# Refining an antibody Fv against an ArsR family regulator

The target was a bacterial ArsR family transcriptional regulator.

Target sequence: MNQLINLFKAFSDLNRLRVLAALSQHEELCACQITELLAITPASVSRHMNILISAHLVESRKEGRWVYYRLNRQNKQVNELVNWVMREFENDPAATETKERMAEILQYTPESLCQKQRQTSCSHKK

Starting Fv, numbered sequentially along each chain: VH: QVQLQQPGAELVKPGASVKLSCKASGYTFTRSLMNWVKQRPGQGLEWIGNVLTLSGVSNYNEKFKNKATLTVDTSSSTAYMQLSSLTSDDSAFYYCVRRGVDSKLYWGQGTLVTVSA VL: EIVMTQAAPSVPVTPGESVSISCRSSKSLLNSNGYNMLNWFLQRPGQSPQLLIYRASNRFSGVPDRFSGSGSETAFTLRTSRVEAEDVGVYYCMQLREPPYTFGSGTKLELK

Here is the predicted structure of the unmutated complex.
């Protein structure tokens, strides 16, 4: 029951649906690409990703100081649910926006994007 | 209600540089791509490049890669384009153009740059 | 790069009649999501360009319903019925499929 509740809670947010849609179309994305996609604070991005990881929808890996995310495809029944949710999301204008936004973001290397985001954050001062 | 405010005109000398501003309002600045477009009389419209307004990462038309530099200031919701080593061929209208949802383009009023000795 | 062609540099028209303006691309503008990435703009004398049609067939908010867009892949048409004096200007198509983004040379609408 708690596992099922956590799964549905993970789907119940527009930004998390955007992340799932992006990861459904692209095998793996870096944290900087997701930050650019969502355009919210790094703390809020981290919170959303932790919710998705805790629900076993997303997994992460670290490569040096870079964090990468992908869909967790190990559970067949959960995969079928994710696929159904993504098909329903495709009818929403936000899904179109996400696809167009990701196509723009992917024109840049993850390294260049992550490097620029660090510079912008430093100049803004916490 | 999207507004892109550009200064109306800039008069500059050959060989100098100019920095054009585009102040955005009426939308979330960091969630939209900002484009820049050149229009010379009789030469039509040319895409200069664009910038991701959160990170400031730019993509340029090869024709303008050594002419234009695109930057952003997120705290003021302002995009900038610097044009360097100005010549008479750089005399034109320059537009900032927001690429919004569904690839709707929202045009600024343009800045007329005149390069004159 | 994608070449955008507007074969007619001008189109004379009688007020109150309809007109069609053509635009062709050297490559399909259909993206992987099934959308034709073409916009139409009007530039009236002394003004900046203004959006009329996005994604080939969608009318922008506030644009009169006498304007419509059609076409797919490499051939696109902008139509306006009941042409009015305020419709005078240069009509441009622009592809947003891939950089460098490119424009047609424009078609000037002239009233007789």
């Amino acid at each position: 029951m708690n596992q099922l509740i956590n799964l549905f809670k993970a789907f119940s947010d527009l930004n998390r649906l955007r992340v799932l849609a992006a990861l459904s179309q692209h095998e793996e994305l870096c944290a900087c690409q997701i930050t650019e996609l969502l355009a919210i604070t790094p703390a809020s991005v981290s919170r959303h990703m932790n919710i998705l990881i805790s629900a076993h929808l997303v997994e992460s890996r670290k490569e040096g100081r870079w964090v990468y995310y992908r869909l967790n495809r190990q559970n067949k029944q959960v995969n079928e649910l994710v696929n159904w949710v993504m098909r329903e999301f495709e009818n929403d204008p936000a899904a179109t926006e996400t696809k167009e936004r990701m196509a723009e973001i992917l024109q840049y290397t993850p390294e260049s994007l992550c490097q620029k985001q660090r510079q912008t954050s430093c100049s803004h001062k916490k | 209600q999207v507004q892109l405010q550009q200064p109306g005109a800039e008069l500059v000398k050959p060989g100098a540089s100019v920095k054009l501003s585009c102040k955005a309002s009426g939308y979330t600045f960091t969630r939209s791509l900002m484009n820049w477009v050149k229009q010379r009389p009789g030469q039509g419209l040319e895409w200069i490049g664009n910038v991701l307004t959160l990170s400031g990462v730019s993509n340029y038309n090869e024709k303008f890669k050594n002419k234009a530099t695109l930057t952003v200031d997120t705290s003021s919701s302002t995009a900038y384009m610097q044009l360097s080593s100005l010549t008479s061929d750089d005399s034109a209208f320059y537009y900032c153009v927001r690429r919004g949802v569904d690839s709707k383009l929202y045009w600024g009023q343009g800045t007329l740059v005149t390069v004159s000795a | 790069e994608i070449v955008m062609t507007q074969a007619a540099p001008s189109v004379p028209v009688t007020p109150g009649e309809s007109v069609s303006i053509s635009c062709r691309s050297s490559k399909s503008l259909l993206n992987s999501n099934g959308y034709n990435m073409l916009n139409w703009f009007l530039q009236r004398p002394g003004q900046s360009p203004q959006l009329l049609i996005y994604r080939a067939s969608n009318r922008f908010s506030g644009v009169p319903d006498r304007f419509s867009g059609s076409g797919s892949e490499t051939a696109f048409t902008l139509r306006t019925s009941r042409v009015e004096a305020e419709d005078v200007g240069v009509y441009y198509c622009m592809q947003l499929r891939e950089p460098p983004y490119t424009f047609g040379s424009g078609t000037k609408l002239e009233l007789k």

Every structure and binding outcome described here was computed, and none was measured in an experiment.

## 1. Light-chain positions 31 and 33

The first candidate had arginine in place of light-chain Asn31 and serine in place of light-chain Asn33. Asn31 had no consistent partner, while Asn33 rested against target Lys99.

The modelled interface deteriorated, and the starting design remained the parent sequence. The candidate could not be placed reliably on the target, so its contacts were unknown. An added positive charge near target Lys99 or reduced packing against it could have been responsible.

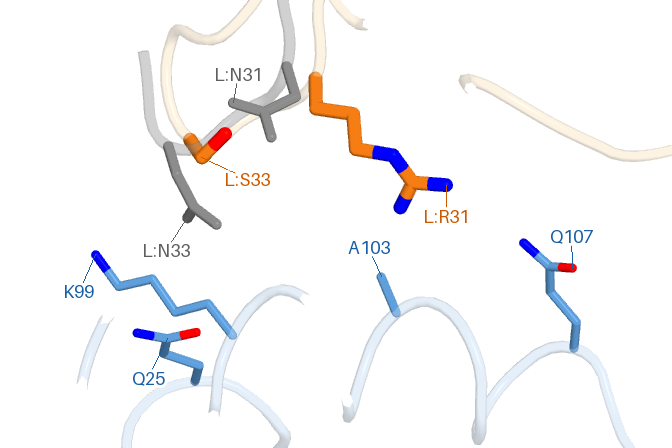
Arginine and serine in place of light-chain Asn31 and Asn33, with old side chains gray, new ones orange, and target Gln25, Lys99, Ala103 and Gln107 blue. The close-ups each come from a single predicted structure, whose polar contacts are dashed; the text follows the consensus of the predictions, so the two can differ.

## 2. Heavy-chain position 32 and light-chain position 33

Asparagine in place of heavy-chain Ser32, which grazed target Arg101, was paired with tyrosine in place of light-chain Asn33, the neighbor of target Lys99.

Again the modelled interface deteriorated, and no dependable arrangement emerged. Both side chains had grown, so crowding at either site was plausible. Neither mutation was kept.

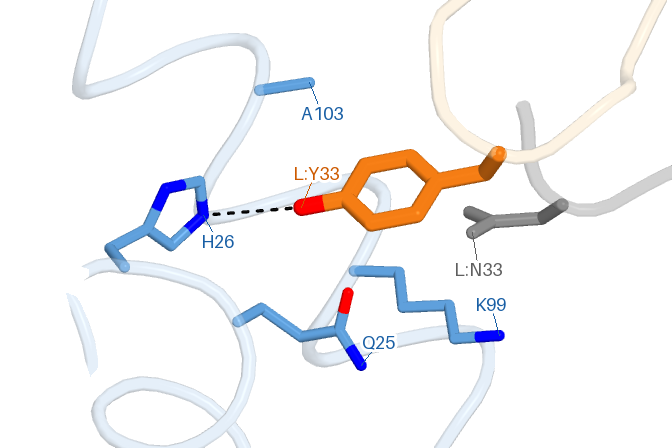
Tyrosine in place of light-chain Asn33, with target Gln25, His26, Lys99 and Ala103.

## 3. Light-chain position 33

Glycine in place of light-chain Asn33 removed the side chain that lay against target Lys99.

This mutation alone made the modelled interface deteriorate, and it was discarded. The binding geometry was uncertain, but glycine offers no side-chain packing and may also have loosened CDR-L1.

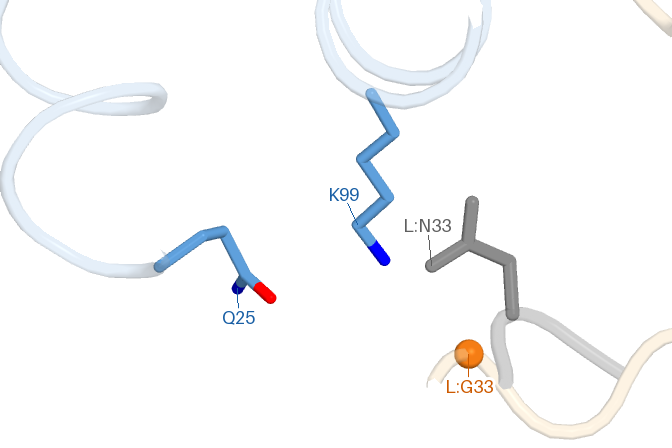
Glycine in place of light-chain Asn33, with target Gln25 and Lys99.

## 4. Heavy-chain positions 31 and 57

This candidate carried asparagine in place of heavy-chain Arg31 and tryptophan in place of heavy-chain Val57. The arginine had hydrogen-bonded to the backbone of target Leu38 and touched Ala39, despite the nearby positive charge of target Arg18. The valine had nestled against target Tyr108, Leu113 and Lys116.

The modelled interface deteriorated, leaving the parent sequence unchanged. Without a trustworthy complex, the cause could only be inferred: asparagine may have been too short to reach the target backbone, or tryptophan too large for the valine's site.

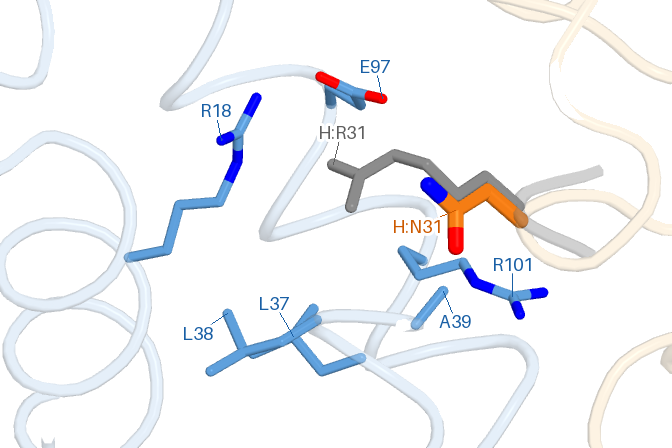
Asparagine in place of heavy-chain Arg31, overlaid on the parent's pose, with target Arg18, Leu38, Ala39 and Glu97.

## 5. Heavy-chain positions 31 and 57

Next came leucine in place of heavy-chain Arg31, by target Leu38 and Ala39, and glutamine in place of heavy-chain Val57, by target Tyr108, Leu113 and Lys116.

This pair was also dropped because the modelled interface deteriorated, with no clear docking position. Leucine's side chain cannot donate a hydrogen bond, and glutamine is polar for a largely hydrophobic patch. Either cost might have outweighed any relief of repulsion from target Arg18.

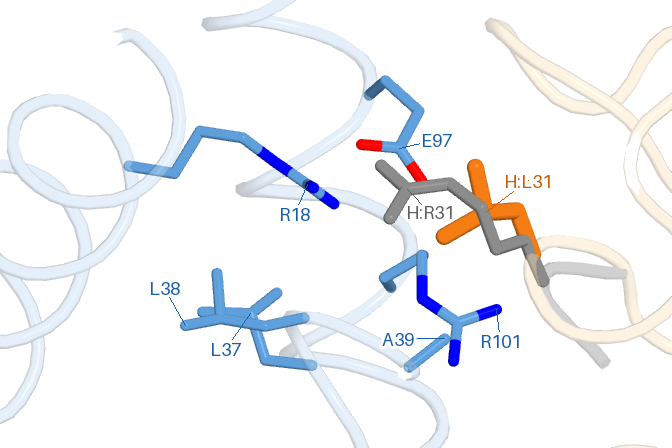
Leucine in place of heavy-chain Arg31, with target Arg18, Leu38, Ala39 and Glu97.

## 6. Heavy-chain position 56

Isoleucine was introduced in place of heavy-chain Gly56, a CDR-H2 residue that only brushed target Lys116.

The modelled interface deteriorated, so glycine stayed. No new contacts could be assigned, and the faint original one explained little. The loop may need a backbone shape that a branched residue adopts poorly.

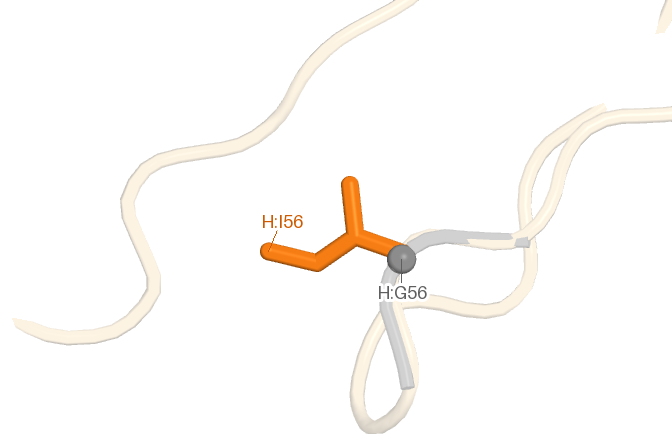
Isoleucine in place of heavy-chain Gly56, with no target residue near enough to draw.

## 7. Heavy-chain position 30 and light-chain position 33

Aspartate in place of heavy-chain Thr30 accompanied tyrosine in place of light-chain Asn33. The threonine's backbone had hydrogen-bonded to target Arg101, and the asparagine had contacted target Lys99.

Relative to the parent sequence, the modelled interface deteriorated, and both mutations were set aside. The complex was too uncertain to interpret. Because the same tyrosine had appeared in candidate 2, aspartate could not be singled out as harmful.

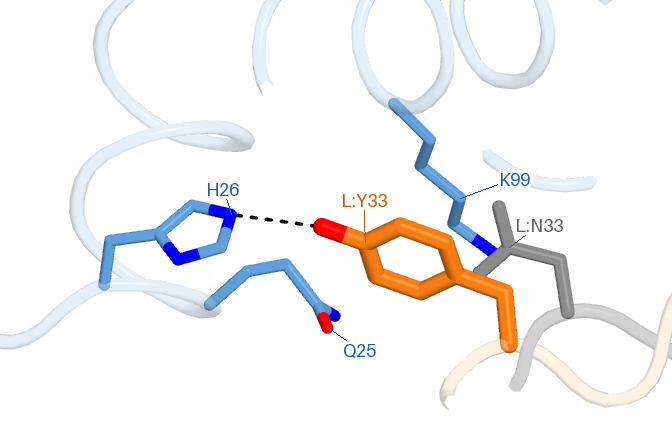
Tyrosine in place of light-chain Asn33, with target Gln25, His26 and Lys99.

## 8. Heavy-chain positions 99 and 100

CDR-H3 received leucine in place of both heavy-chain Arg99 and Gly100. The arginine had formed a salt bridge with target Glu104, while the glycine scarcely reached target Glu100.

The modelled interface deteriorated, and the parent sequence stood. No reliable placement was found. Leucine cannot pair with a carboxylate, making the lost bridge a likely cause, although replacing glycine could also have distorted the loop.

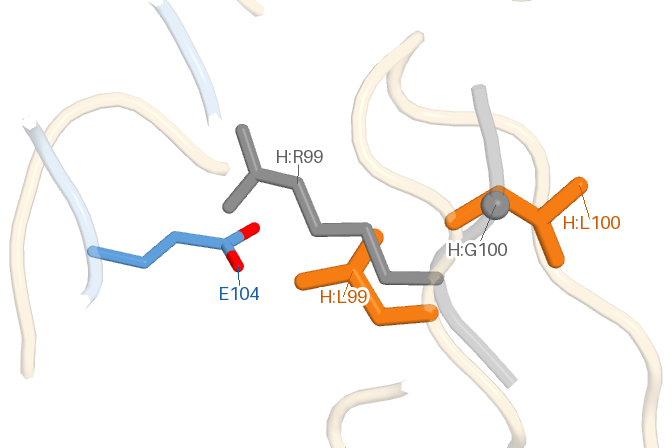
Leucines in place of heavy-chain Arg99 and Gly100, with target Glu104.

## 9. Light-chain position 33

Tryptophan in place of light-chain Asn33 brought a broad aromatic ring to the position beside target Lys99.

The mutation was rejected as the modelled interface deteriorated, and the ring's contacts remained undetermined. Smaller and larger replacements had now both fared worse, suggesting that asparagine's particular size and polarity suited this loop.

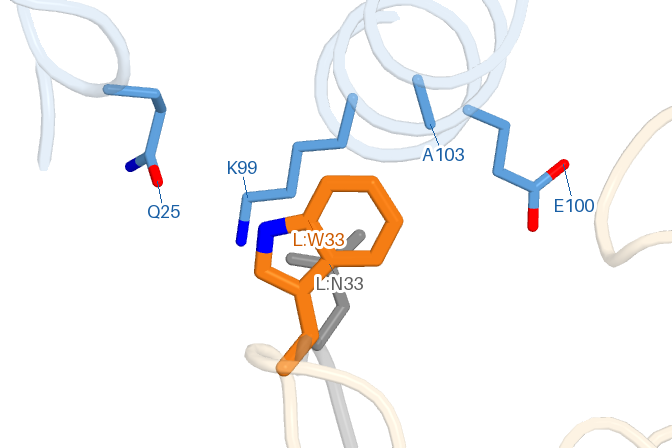
Tryptophan in place of light-chain Asn33, with target Gln25, Lys99, Glu100 and Ala103.

## 10. Heavy-chain position 54

This candidate had histidine in place of heavy-chain Leu54, which lay against target Thr35, Glu36 and Ala39.

The modelled interface improved greatly, and the candidate became the parent sequence. Histidine preserved those contacts, reached target Ile40 and hydrogen-bonded to its backbone. Elsewhere, the backbone bond from heavy-chain Thr30 to target Arg101 disappeared. A flat ring probably fitted this junction of helix and loop better than branched leucine did.

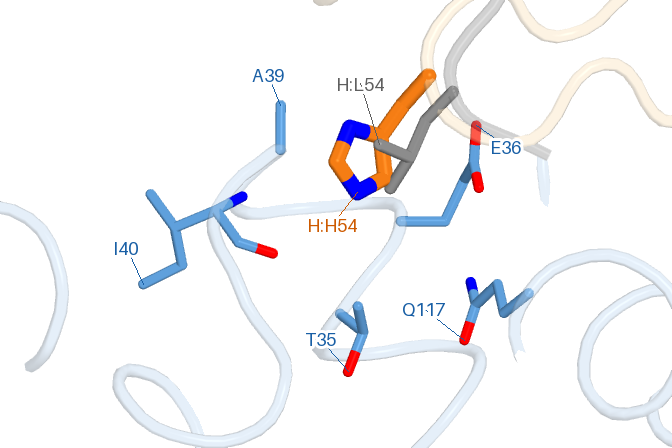
Histidine in place of heavy-chain Leu54, with target Thr35, Glu36, Ala39 and Ile40.

## 11. Heavy-chain positions 54 and 102

Phenylalanine in place of heavy-chain His54 was combined with arginine in place of heavy-chain Asp102. The histidine had touched target Thr35, Glu36, Ala39 and Ile40, bonding to the last. The aspartate had made a backbone hydrogen bond to target Glu100, bringing like charges together.

The modelled interface improved, and both mutations entered the parent sequence. Phenylalanine kept the packing without the hydrogen bond, and arginine kept the backbone bond. Heavy-chain Thr30 regained its bond to target Arg101, while heavy-chain Leu52 reached target Ile105. Relief of charge repulsion, a more hydrophobic ring, or both could explain the gain.

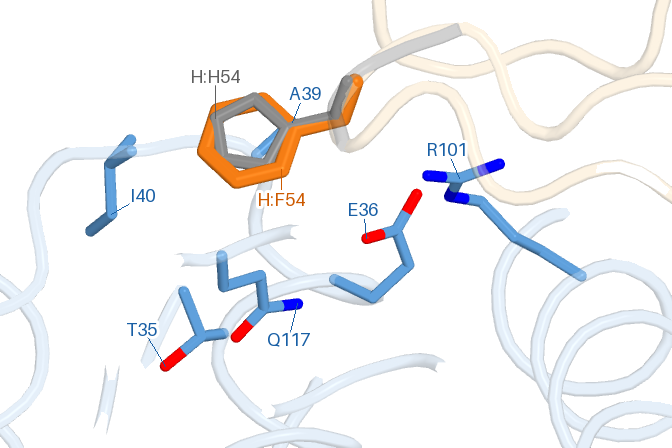
Phenylalanine in place of heavy-chain His54, with target Thr35, Glu36, Ala39 and Ile40.

## 12. Heavy-chain positions 55 and 103

Aspartate in place of heavy-chain Ser55 came with tyrosine in place of heavy-chain Ser103. Ser55 had hydrogen-bonded to target Glu36 through both backbone and side chain, whereas Ser103 by then only skimmed target Glu100.

The modelled interface deteriorated sharply, and neither mutation was retained. Although no credible complex resulted, an acid facing target Glu36 would probably have exchanged a hydrogen bond for repulsion. Tyrosine's bulk may have contributed.

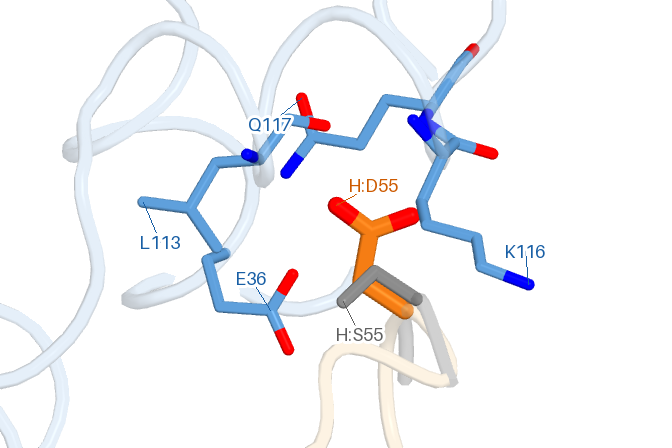
Aspartate in place of heavy-chain Ser55, overlaid on the parent's pose, with target Glu36, Leu113, Lys116 and Gln117.

## 13. Heavy-chain positions 57 and 102

The mutations were isoleucine in place of heavy-chain Val57 and lysine in place of heavy-chain Arg102. The valine had contacted target Tyr108, Ser112, Leu113 and Lys116, and the arginine's backbone had bonded to target Glu100.

With this pair the modelled interface improved, giving a new parent sequence. Both residues kept their predecessors' partners. The backbone bond to target Arg101 shifted from heavy-chain Thr30 to Arg31, while target Tyr108 lost a hydrogen bond from heavy-chain Asn50 and packing from heavy-chain Asn59. These contacts did not clearly explain the gain. Isoleucine may have filled its patch more fully, but its effect was inseparable from lysine's.

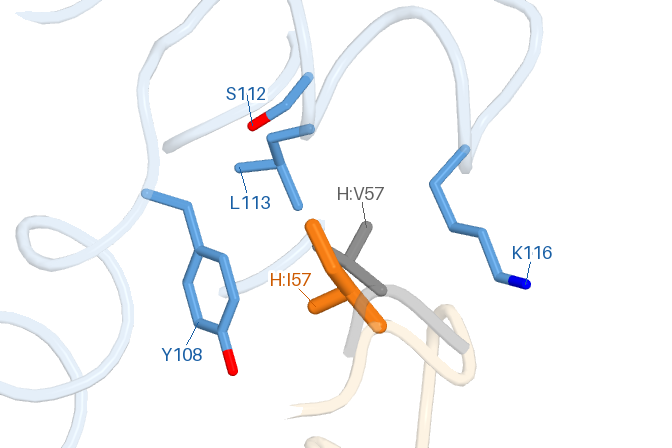
Isoleucine in place of heavy-chain Val57, with target Tyr108, Ser112, Leu113 and Lys116.

## 14. Light-chain position 55

Histidine in place of light-chain Arg55 altered a CDR-L2 residue that formed a salt bridge with target Glu100.

The modelled interface held roughly steady, and the parent sequence was kept. Histidine made no persistent contact, but heavy-chain Lys102 now touched target Thr96. Either the bridge contributed little or the new packing offset its loss.

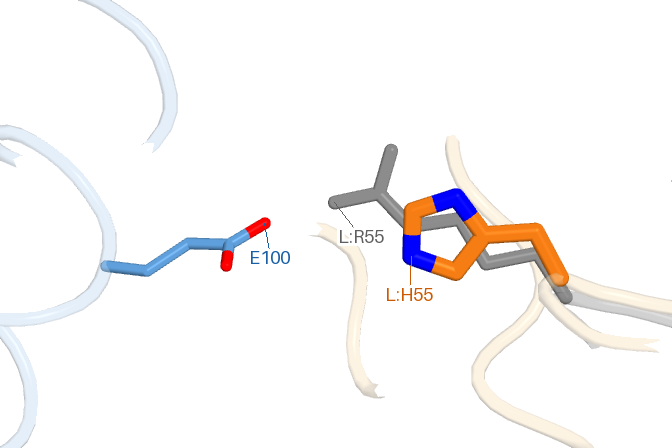
Histidine in place of light-chain Arg55, with target Glu100.

## What this target wants from a binder

Candidate 13 was the best overall, carrying heavy-chain Phe54, Ile57 and Lys102. Its interface was confidently modelled and far better than the starting one.

Final sequence: VH: QVQLQQPGAELVKPGASVKLSCKASGYTFTRSLMNWVKQRPGQGLEWIGNVLTFSGISNYNEKFKNKATLTVDTSSSTAYMQLSSLTSDDSAFYYCVRRGVKSKLYWGQGTLVTVSA VL: EIVMTQAAPSVPVTPGESVSISCRSSKSLLNSNGYNMLNWFLQRPGQSPQLLIYRASNRFSGVPDRFSGSGSETAFTLRTSRVEAEDVGVYYCMQLREPPYTFGSGTKLELK

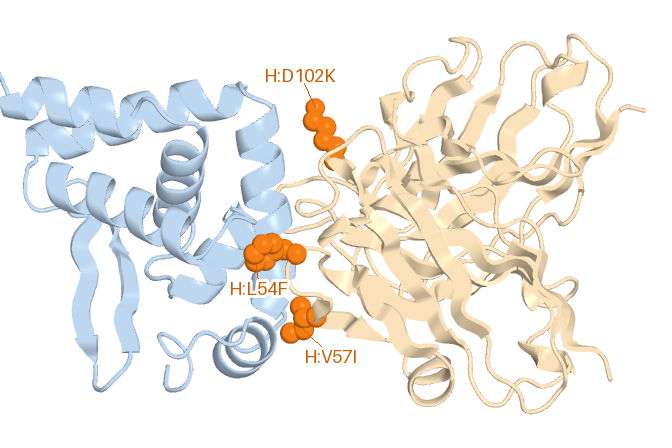
The whole final complex, with the target pale blue, the binder pale orange and side chains that differ from the start as orange spheres.

The predictions favored an interface built largely on CDR-H2. Heavy-chain position 54 preferred an aromatic ring against target Thr35, Glu36, Ala39 and Ile40, and it was the only site where a lone mutation brought a gain. The favored heavy chain also had hydrophobic Leu52 against target Ile105 and Tyr108, the hydroxyl of Ser55 toward target Glu36, glycine at 56, and a branched aliphatic residue at 57 against target Tyr108 and Leu113.

Along the target's acidic helix, the predictions favored basic residues: heavy-chain Arg31 bridging to target Glu97 and bonding to the backbone of target Leu37 and Leu38, heavy-chain Arg99 bridging to target Glu104, and lysine or arginine at heavy-chain 102 near target Glu100. That evidence came from paired mutations, and the bridge from light-chain Arg55 appeared dispensable.

The predictions argued against replacing light-chain Asn33 or heavy-chain Gly56 and, less directly, against acids facing target Glu36 or Glu100 and very bulky or polar side chains at heavy-chain 57.